The binder covers an exposed helix and neighbouring loops on a response regulator receiver protein from Rhodobacterales. This surface has a hydrophobic middle, with acidic residues at one end and arginines at the other.

Target: MALTKIYAIDDDMLDRKMLQRVVERSGKVNSLELYSYAESAIEELERCDRLPELILLDINMPRMNGFEFLEIVDEKLSQAQPPVKVALLTTSSNPADARKAESFASVGWFLSKPLGRDMLDQLVSEFS

Starting 80-residue minibinder: PPARRRRLSPETRRLLRESFRLIERYAEENGPASRRAAREQLKARGVPLIDPEEKEDYSEEEWDEILDIMAEVYEELARQ

Co-folded model of the target and the binder:
Amino acid sequence: MALTKIYAIDDDMLDRKMLQRVVERSGKVNSLELYSYAESAIEELERCDRLPELILLDINMPRMNGFEFLEIVDEKLSQAQPPVKVALLTTSSNPADARKAESFASVGWFLSKPLGRDMLDQLVSEFS
Amino acid sequence: PPARRRRLSPETRRLLRESFRLIERYAEENGPASRRAAREQLKARGVPLIDPEEKEDYSEEEWDEILDIMAEVYEELARQ
Repeated sequence: MALTKIYAIDDDMLDRKMLQRVVERSGKVNSLELYSYAESAIEELERCDRLPELILLDINMPRMNGFEFLEIVDEKLSQAQPPVKVALLTTSSNPADARKAESFASVGWFLSKPLGRDMLDQLVSEFS
Repeated sequence: PPARRRRLSPETRRLLRESFRLIERYAEENGPASRRAAREQLKARGVPLIDPEEKEDYSEEEWDEILDIMAEVYEELARQ
């Protein structure tokens, strides 16, 4: 079982490298697009012919953080056919962040970094 | 030229673990800062860290070791 396209948005190069390694070793994702800045991902979402099935989204980023990203795109993602799902990634278990995540219709998961192989497999399985 | 795989020294591995632990604790204690921002703030304060982004010539094997160390530290701290 495989996803066709996912985005990962994370400003930390080491976290992006870790995610890329996990995704590549899984063999369950045909295309992974990595973005260092939320704005770059927004530009691609606005112009692309095919939306990703899943966005892995870091909360804490400079300039535009993960919640600010969602404030801009959540409606588009949740109303897409099929809907684009978001997994929010965090380095800590902040209850205020968890509560805020619940306000976005596109967000299906609130997860700790790093995203491991078992959790990636679980995420992919929910798309079948 | 020899096709020898390069490995991190035991000392470099130890210093990487210490750096990752410090960065993670700093980020957690000082609010919702990214790991990148935490690393920059610690460096600005003169805290000695190994920053893998500052060395451009790690081999693929060395990157695997760096990422393994990072994963081990994250698992360790998650249990606390």

At the start, binder Trp63, Leu67 and Met70 cover the patch around target Leu14 and Met18. Binder Arg35 and Arg39 pair with target Asp15 and Asp12, while binder Asp64 and Asp68 meet target Arg21. All structures and binding changes here are computed by a model, not measured. Every substitution is in the binder.

## Variant 1

Q: Do glutamine in place of Glu24, histidine in place of Asp68 and glutamate in place of Met70 weaken predicted binding?

A: Yes, they do. His68 loses the salt bridge to target Arg21. Glu70 gives up contact with target Met18 and brings negative charge near target Asp12 and Asp15, which probably repel it. Position 24 only grazes the target either way.

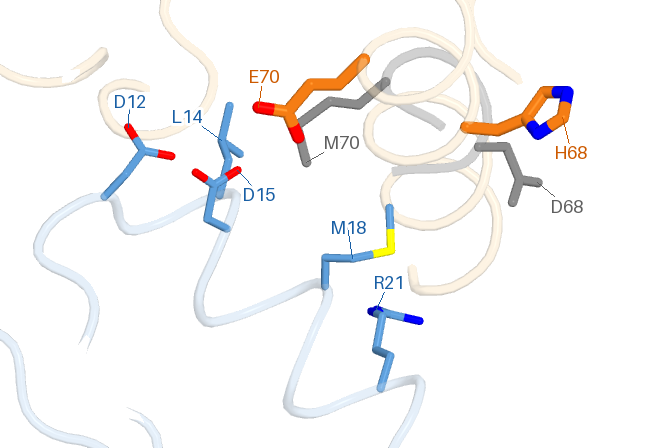
Glu70 and His68 with target Asp12, Asp15, Met18 and Arg21, showing old side chains in gray, new ones in orange and target residues in blue. These views use one predicted model apiece and draw its polar contacts as dashes; the discussion ignores those that don't recur across predictions.

## Variant 2

Q: With leucine in place of Arg17 and alanine in place of Gln41, is predicted binding worse than for the running best?

A: No, it is better, and both substitutions carry forward. Neither position holds a lasting contact with the target before or after, so the contacts leave this gain unexplained.

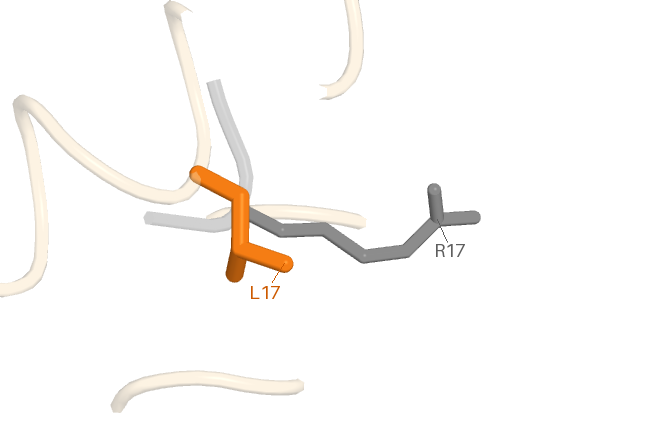
Leucine in place of Arg17, with no target residue near enough to draw.

## Variant 3

Q: Should tyrosine in place of Arg35 and glutamine in place of Tyr74 go into affinity maturation?

A: No; they seem to undermine predicted binding severely. In the running best, Tyr74 on the third helix hydrogen-bonds to target Asp15 and lies against target Met18, Thr91, Lys113 and Pro114. Gln74 keeps only the proline contact. On the second helix, Tyr35 forfeits salt bridges to target Asp12 and Asp15.

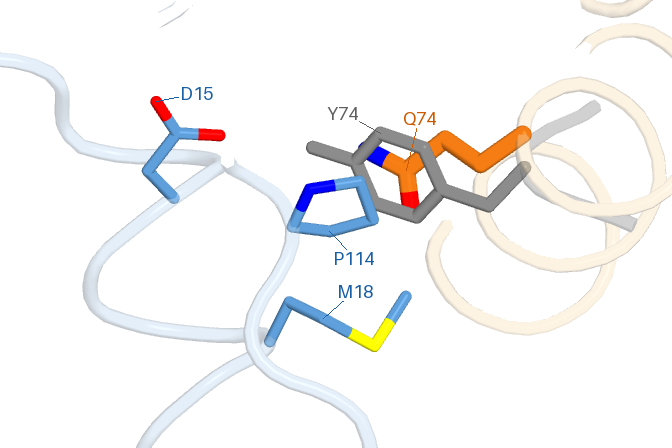
Gln74 with target Asp15, Met18 and Pro114, the old binder overlaid on the new pose.

## Variant 4

Q: Assume serine in place of Met70, alanine in place of Tyr74 and glutamine in place of Leu77. Is binding predicted to drop?

A: Yes, it is. Ser70 and Ala74 both lose target Met18, plausibly because they are too short, and Ala74 retains only target Pro114. Position 77 stays out of contact.

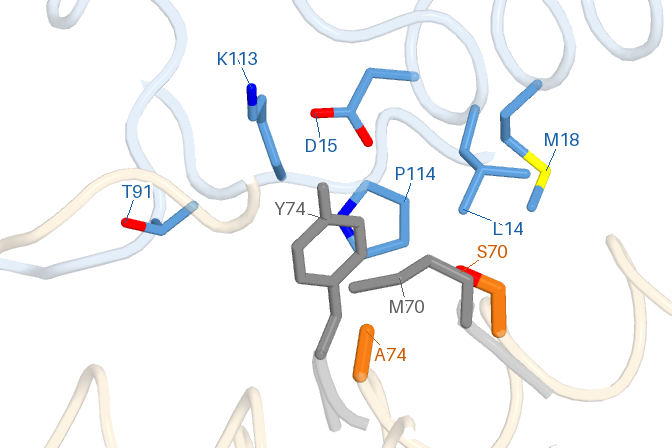
Ala74 and Ser70 with target Leu14, Asp15, Met18 and Pro114.

## Variant 5

Q: Predicted gain, loss or no change from alanine in place of Arg36, phenylalanine in place of Tyr74 and methionine in place of Leu77?

A: Loss. Phe74 still meets target Met18 and Pro114 but has no hydroxyl to offer target Asp15. Ala36 drops a hydrogen bond to the backbone of target Asp11, and Met77 adds no contact. Either missing bond could contribute.

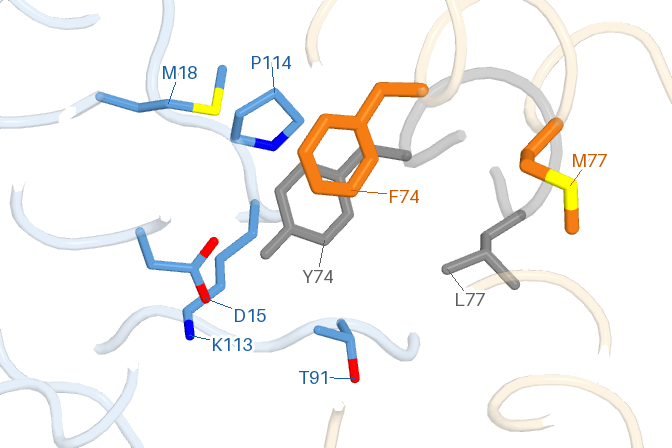
Phe74 and Met77 with target Asp15, Met18, Thr91 and Pro114.

## Variant 6

Q: Would leucine in place of Pro32 and leucine in place of Tyr74 tighten or loosen the modelled grip?

A: Neither, likely, so the running best stands. Leu74 keeps target Met18 and Pro114, as phenylalanine does, which suggests the hydrogen bond to target Asp15 is not indispensable. Loop residue Leu32 makes no stable contact, but binder Ala33 now meets target Asn60 and may compensate.

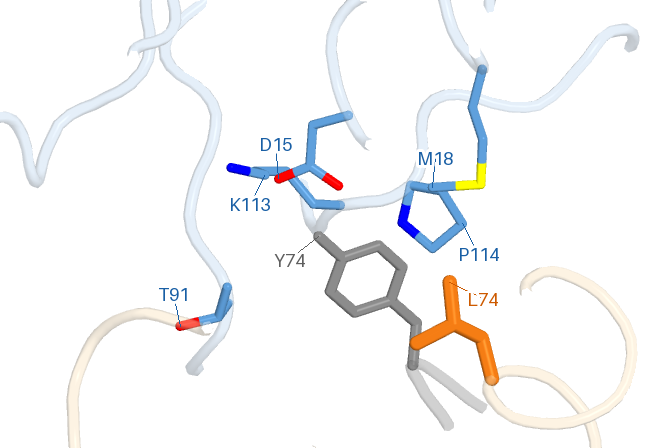
Leu74 with target Asp15, Met18 and Pro114.

## Variant 7

Q: Do threonine in place of Arg36, leucine in place of Glu56 and aspartate in place of Tyr74 weaken predicted binding?

A: Yes, greatly. Thr36 trades a hydrogen bond with target Asp11 for bonding to target Asp12, and position 56 stays clear. Asp74 holds only target Pro114; a short, charged side chain probably suits this partly hydrophobic spot poorly.

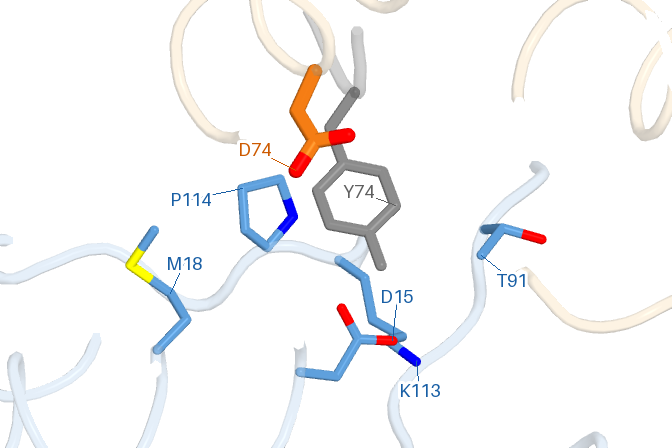
Asp74 with target Asp15, Met18, Lys113 and Pro114.

## Variant 8

Q: With glutamate in place of Arg35, serine in place of Arg39 and asparagine in place of Asp68, is predicted binding worse than for the running best?

A: Yes, far worse. Salt bridges vanish at both ends of the site: Ser39 loses target Asp12, Asn68 loses target Arg21, and Glu35 faces target Asp12 and Asp15 with like charge. Their separate costs are unknown.

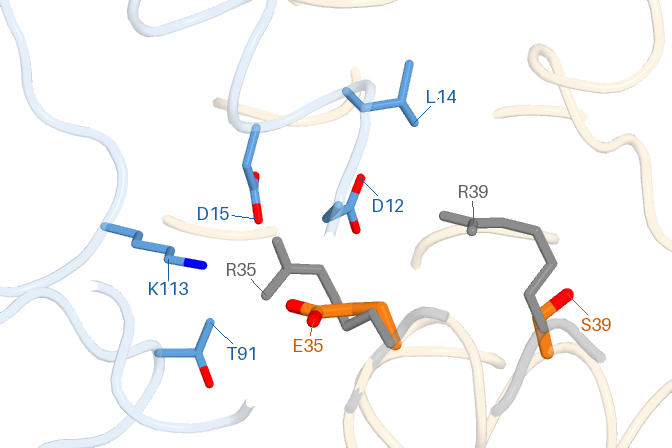
Glu35 and Ser39 with target Asp12, Asp15 and Lys113.

## Variant 9

Q: Should asparagine in place of Arg35, glutamate in place of Asp64 and histidine in place of Leu67 go into affinity maturation?

A: No; predicted binding suffers badly. Glu64 keeps its charge yet loses target Arg21 and only brushes target Arg25, suggesting that length matters here. His67 shifts from target Lys17 and Arg21 toward target Pro114. Asn35 touches target Asp12 but cannot form salt bridges.

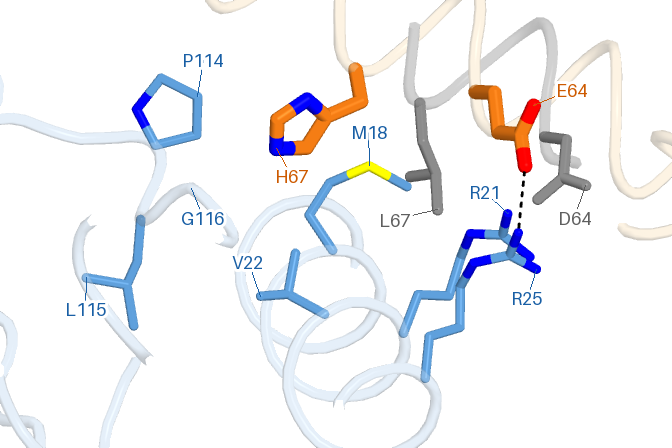
His67 and Glu64 with target Met18, Arg21, Arg25 and Pro114.

## Variant 10

Q: Assume glycine in place of Arg35, valine in place of Leu49 and arginine in place of Tyr74. Is binding predicted to drop?

A: Yes, it is. Arg74 forms a salt bridge with target Asp15 but loses target Met18, Thr91 and Lys113. Gly35 surrenders the old arginine's salt bridges, and position 49 remains out of contact. The new charge pair apparently cannot cover these losses.

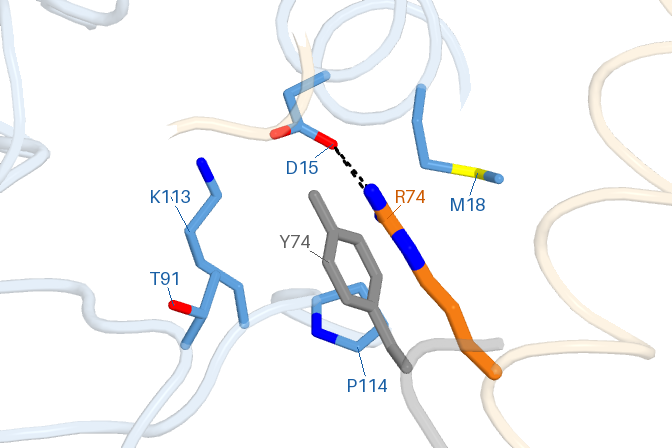
Arg74 with target Asp15, Met18 and Pro114.

## Variant 11

Q: Predicted gain, loss or no change from aspartate in place of Ile66, aspartate in place of Leu67 and asparagine in place of Met70?

A: A large loss. The model cannot place this variant reliably, so its contacts are unknown. The original side chains lie along target Leu14, Lys17, Met18 and Arg21, and making them polar probably removes much of the interface's hydrophobic core.

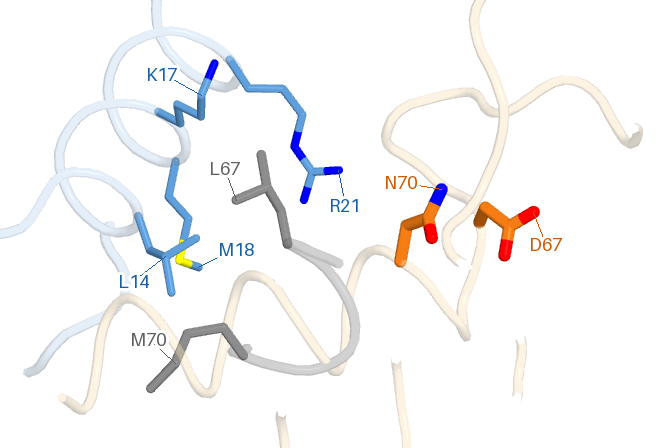
Asp67 and Asn70 with target Leu14, Lys17, Met18 and Arg21, the variant overlaid on the earlier design's pose.

## Variant 12

Q: Would phenylalanine in place of Pro32, glycine in place of Arg35 and arginine in place of Ala78 tighten or loosen the modelled grip?

A: Neither, likely, and none is kept. Gly35 again loses the salt bridges, and Phe32 has no lasting contact. Arg78 adds a hydrogen bond to the backbone of target Lys113. That may offset the loss, or binder Arg35 may matter less than its contacts imply.

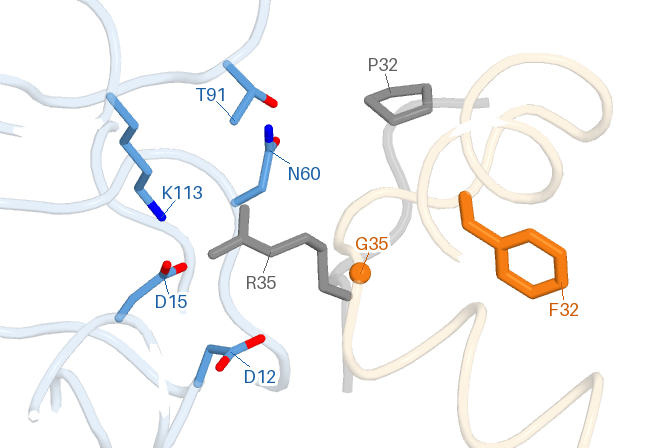
Gly35 and Phe32 with target Asp12, Asp15 and Asn60.

## Variant 13

Q: Do leucine in place of Arg36, arginine in place of Asp64 and glutamine in place of Ile66 weaken predicted binding?

A: Yes, sharply, and the modelled placement is too uncertain to read. Asp64 normally pairs with target Arg21 and Arg25, so repulsion after reversing its charge is a plausible cause. The other substitutions may contribute too.

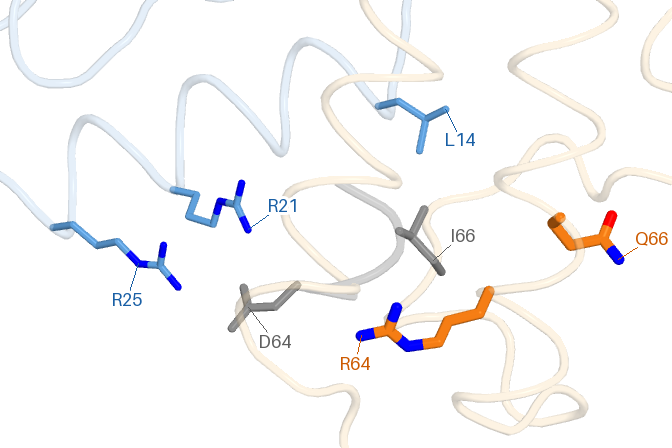
Arg64 and Gln66 with target Leu14, Arg21 and Arg25, the variant overlaid on the earlier design's pose.

## Variant 14

Q: With lysine in place of Arg13, valine in place of Arg36 and arginine in place of Ala78, is predicted binding worse than for the running best?

A: No, it is better, and all three carry forward. Val36 exchanges a hydrogen bond for a close fit against target Asp11 and Asp12, while Arg78 again bonds to the backbone of target Lys113. Either could help; binder Lys13 makes no contact. The gain comes despite binder Arg35 losing its salt bridge to target Asp15.

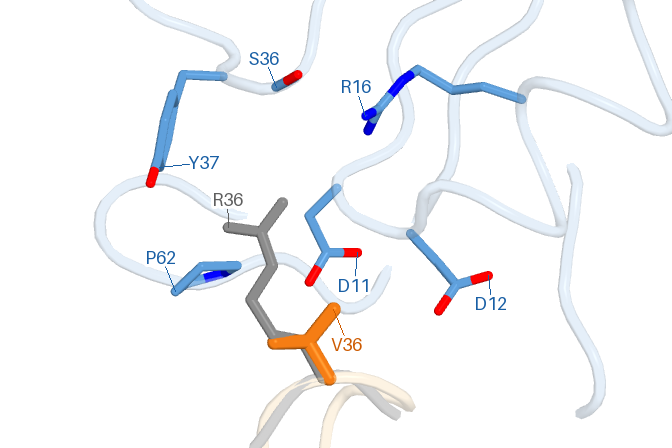
Val36 with target Asp11, Asp12 and Pro62.

## Variant 15

Q: Should valine in place of Arg35, histidine in place of Trp63 and aspartate in place of Ala71 go into affinity maturation?

A: No; they seem to undermine predicted binding heavily. Asp71 gains a salt bridge to target Arg21 but sets a charge against hydrophobic target Met18. His63 loses the larger ring's contact with target Met13 and Lys17, and Val35 touches target Asp12 without the former salt bridge.

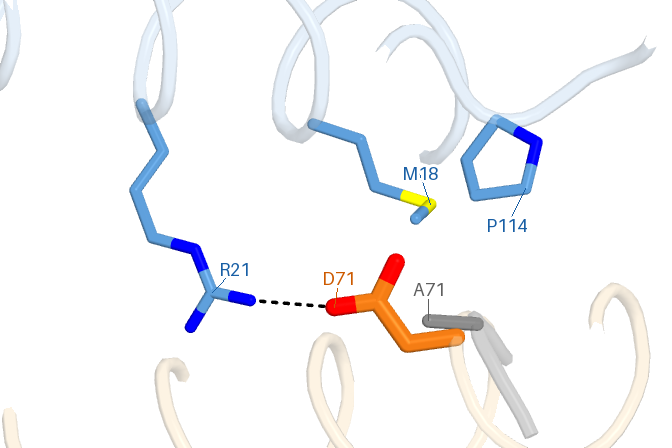
Asp71 with target Met18, Arg21 and Pro114.

## Variant 16

Q: Assume aspartate in place of Arg35, threonine in place of Glu53 and lysine in place of Met70. Is binding predicted to drop?

A: No, it is predicted to rise, and all three are kept. Lys70 lays its hydrocarbon stem against target Leu14 and Met18 while its charged tip pairs with target Asp12 and Asp15. Loop residue Thr53 removes a negative charge near target Asp12 and rests against target Met13 and Leu14. Together these probably outweigh the like charge that Asp35 brings near both aspartates.

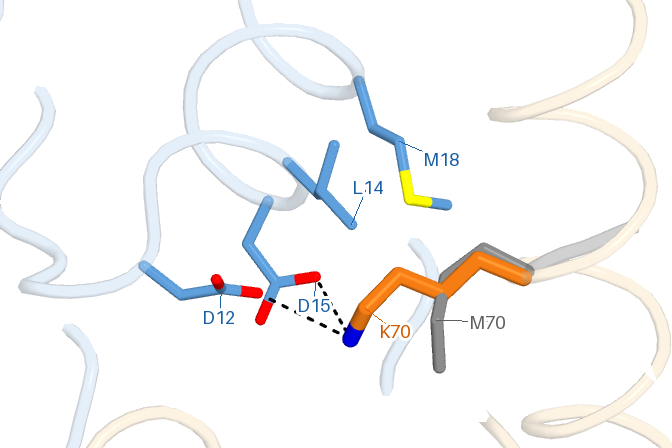
Lys70 with target Asp12, Leu14, Asp15 and Met18.

## What the target wants

Variant 16 is the best design overall, with a confidently modelled interface and predicted binding far better than at the start.

Final sequence: PPARRRRLSPETKRLLLESFRLIERYAEENGPASDVAAREALKARGVPLIDPTEKEDYSEEEWDEILDIKAEVYEELRRQ

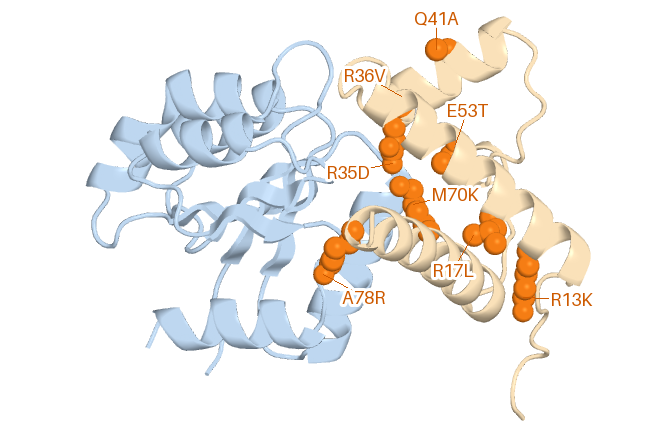
The final complex, with the target pale blue, the binder pale orange and side chains that differ from the start as orange spheres.

The predictions favor hydrophobic cover over the target's central helix, supplied by binder Trp63 and Leu67. Binder position 74 suits a bulky side chain spanning target Met18 and Pro114: tyrosine, or perhaps leucine. Position 70 suits lysine, which serves both the hydrophobic patch and its acidic edge.

Around that core, they favor binder Arg39 opposite target Asp12, and binder Asp64 and Asp68 opposite the target's arginines. Binder Val36, Thr53 and Arg78 add contacts at the rim, while position 35 need not be positive when Lys70 is present.

They disfavor small or acidic residues at binder positions 70 and 74, polar replacements at 63 and 67, and positive charge at 64. Because substitutions always come in groups, each of these preferences remains an inference.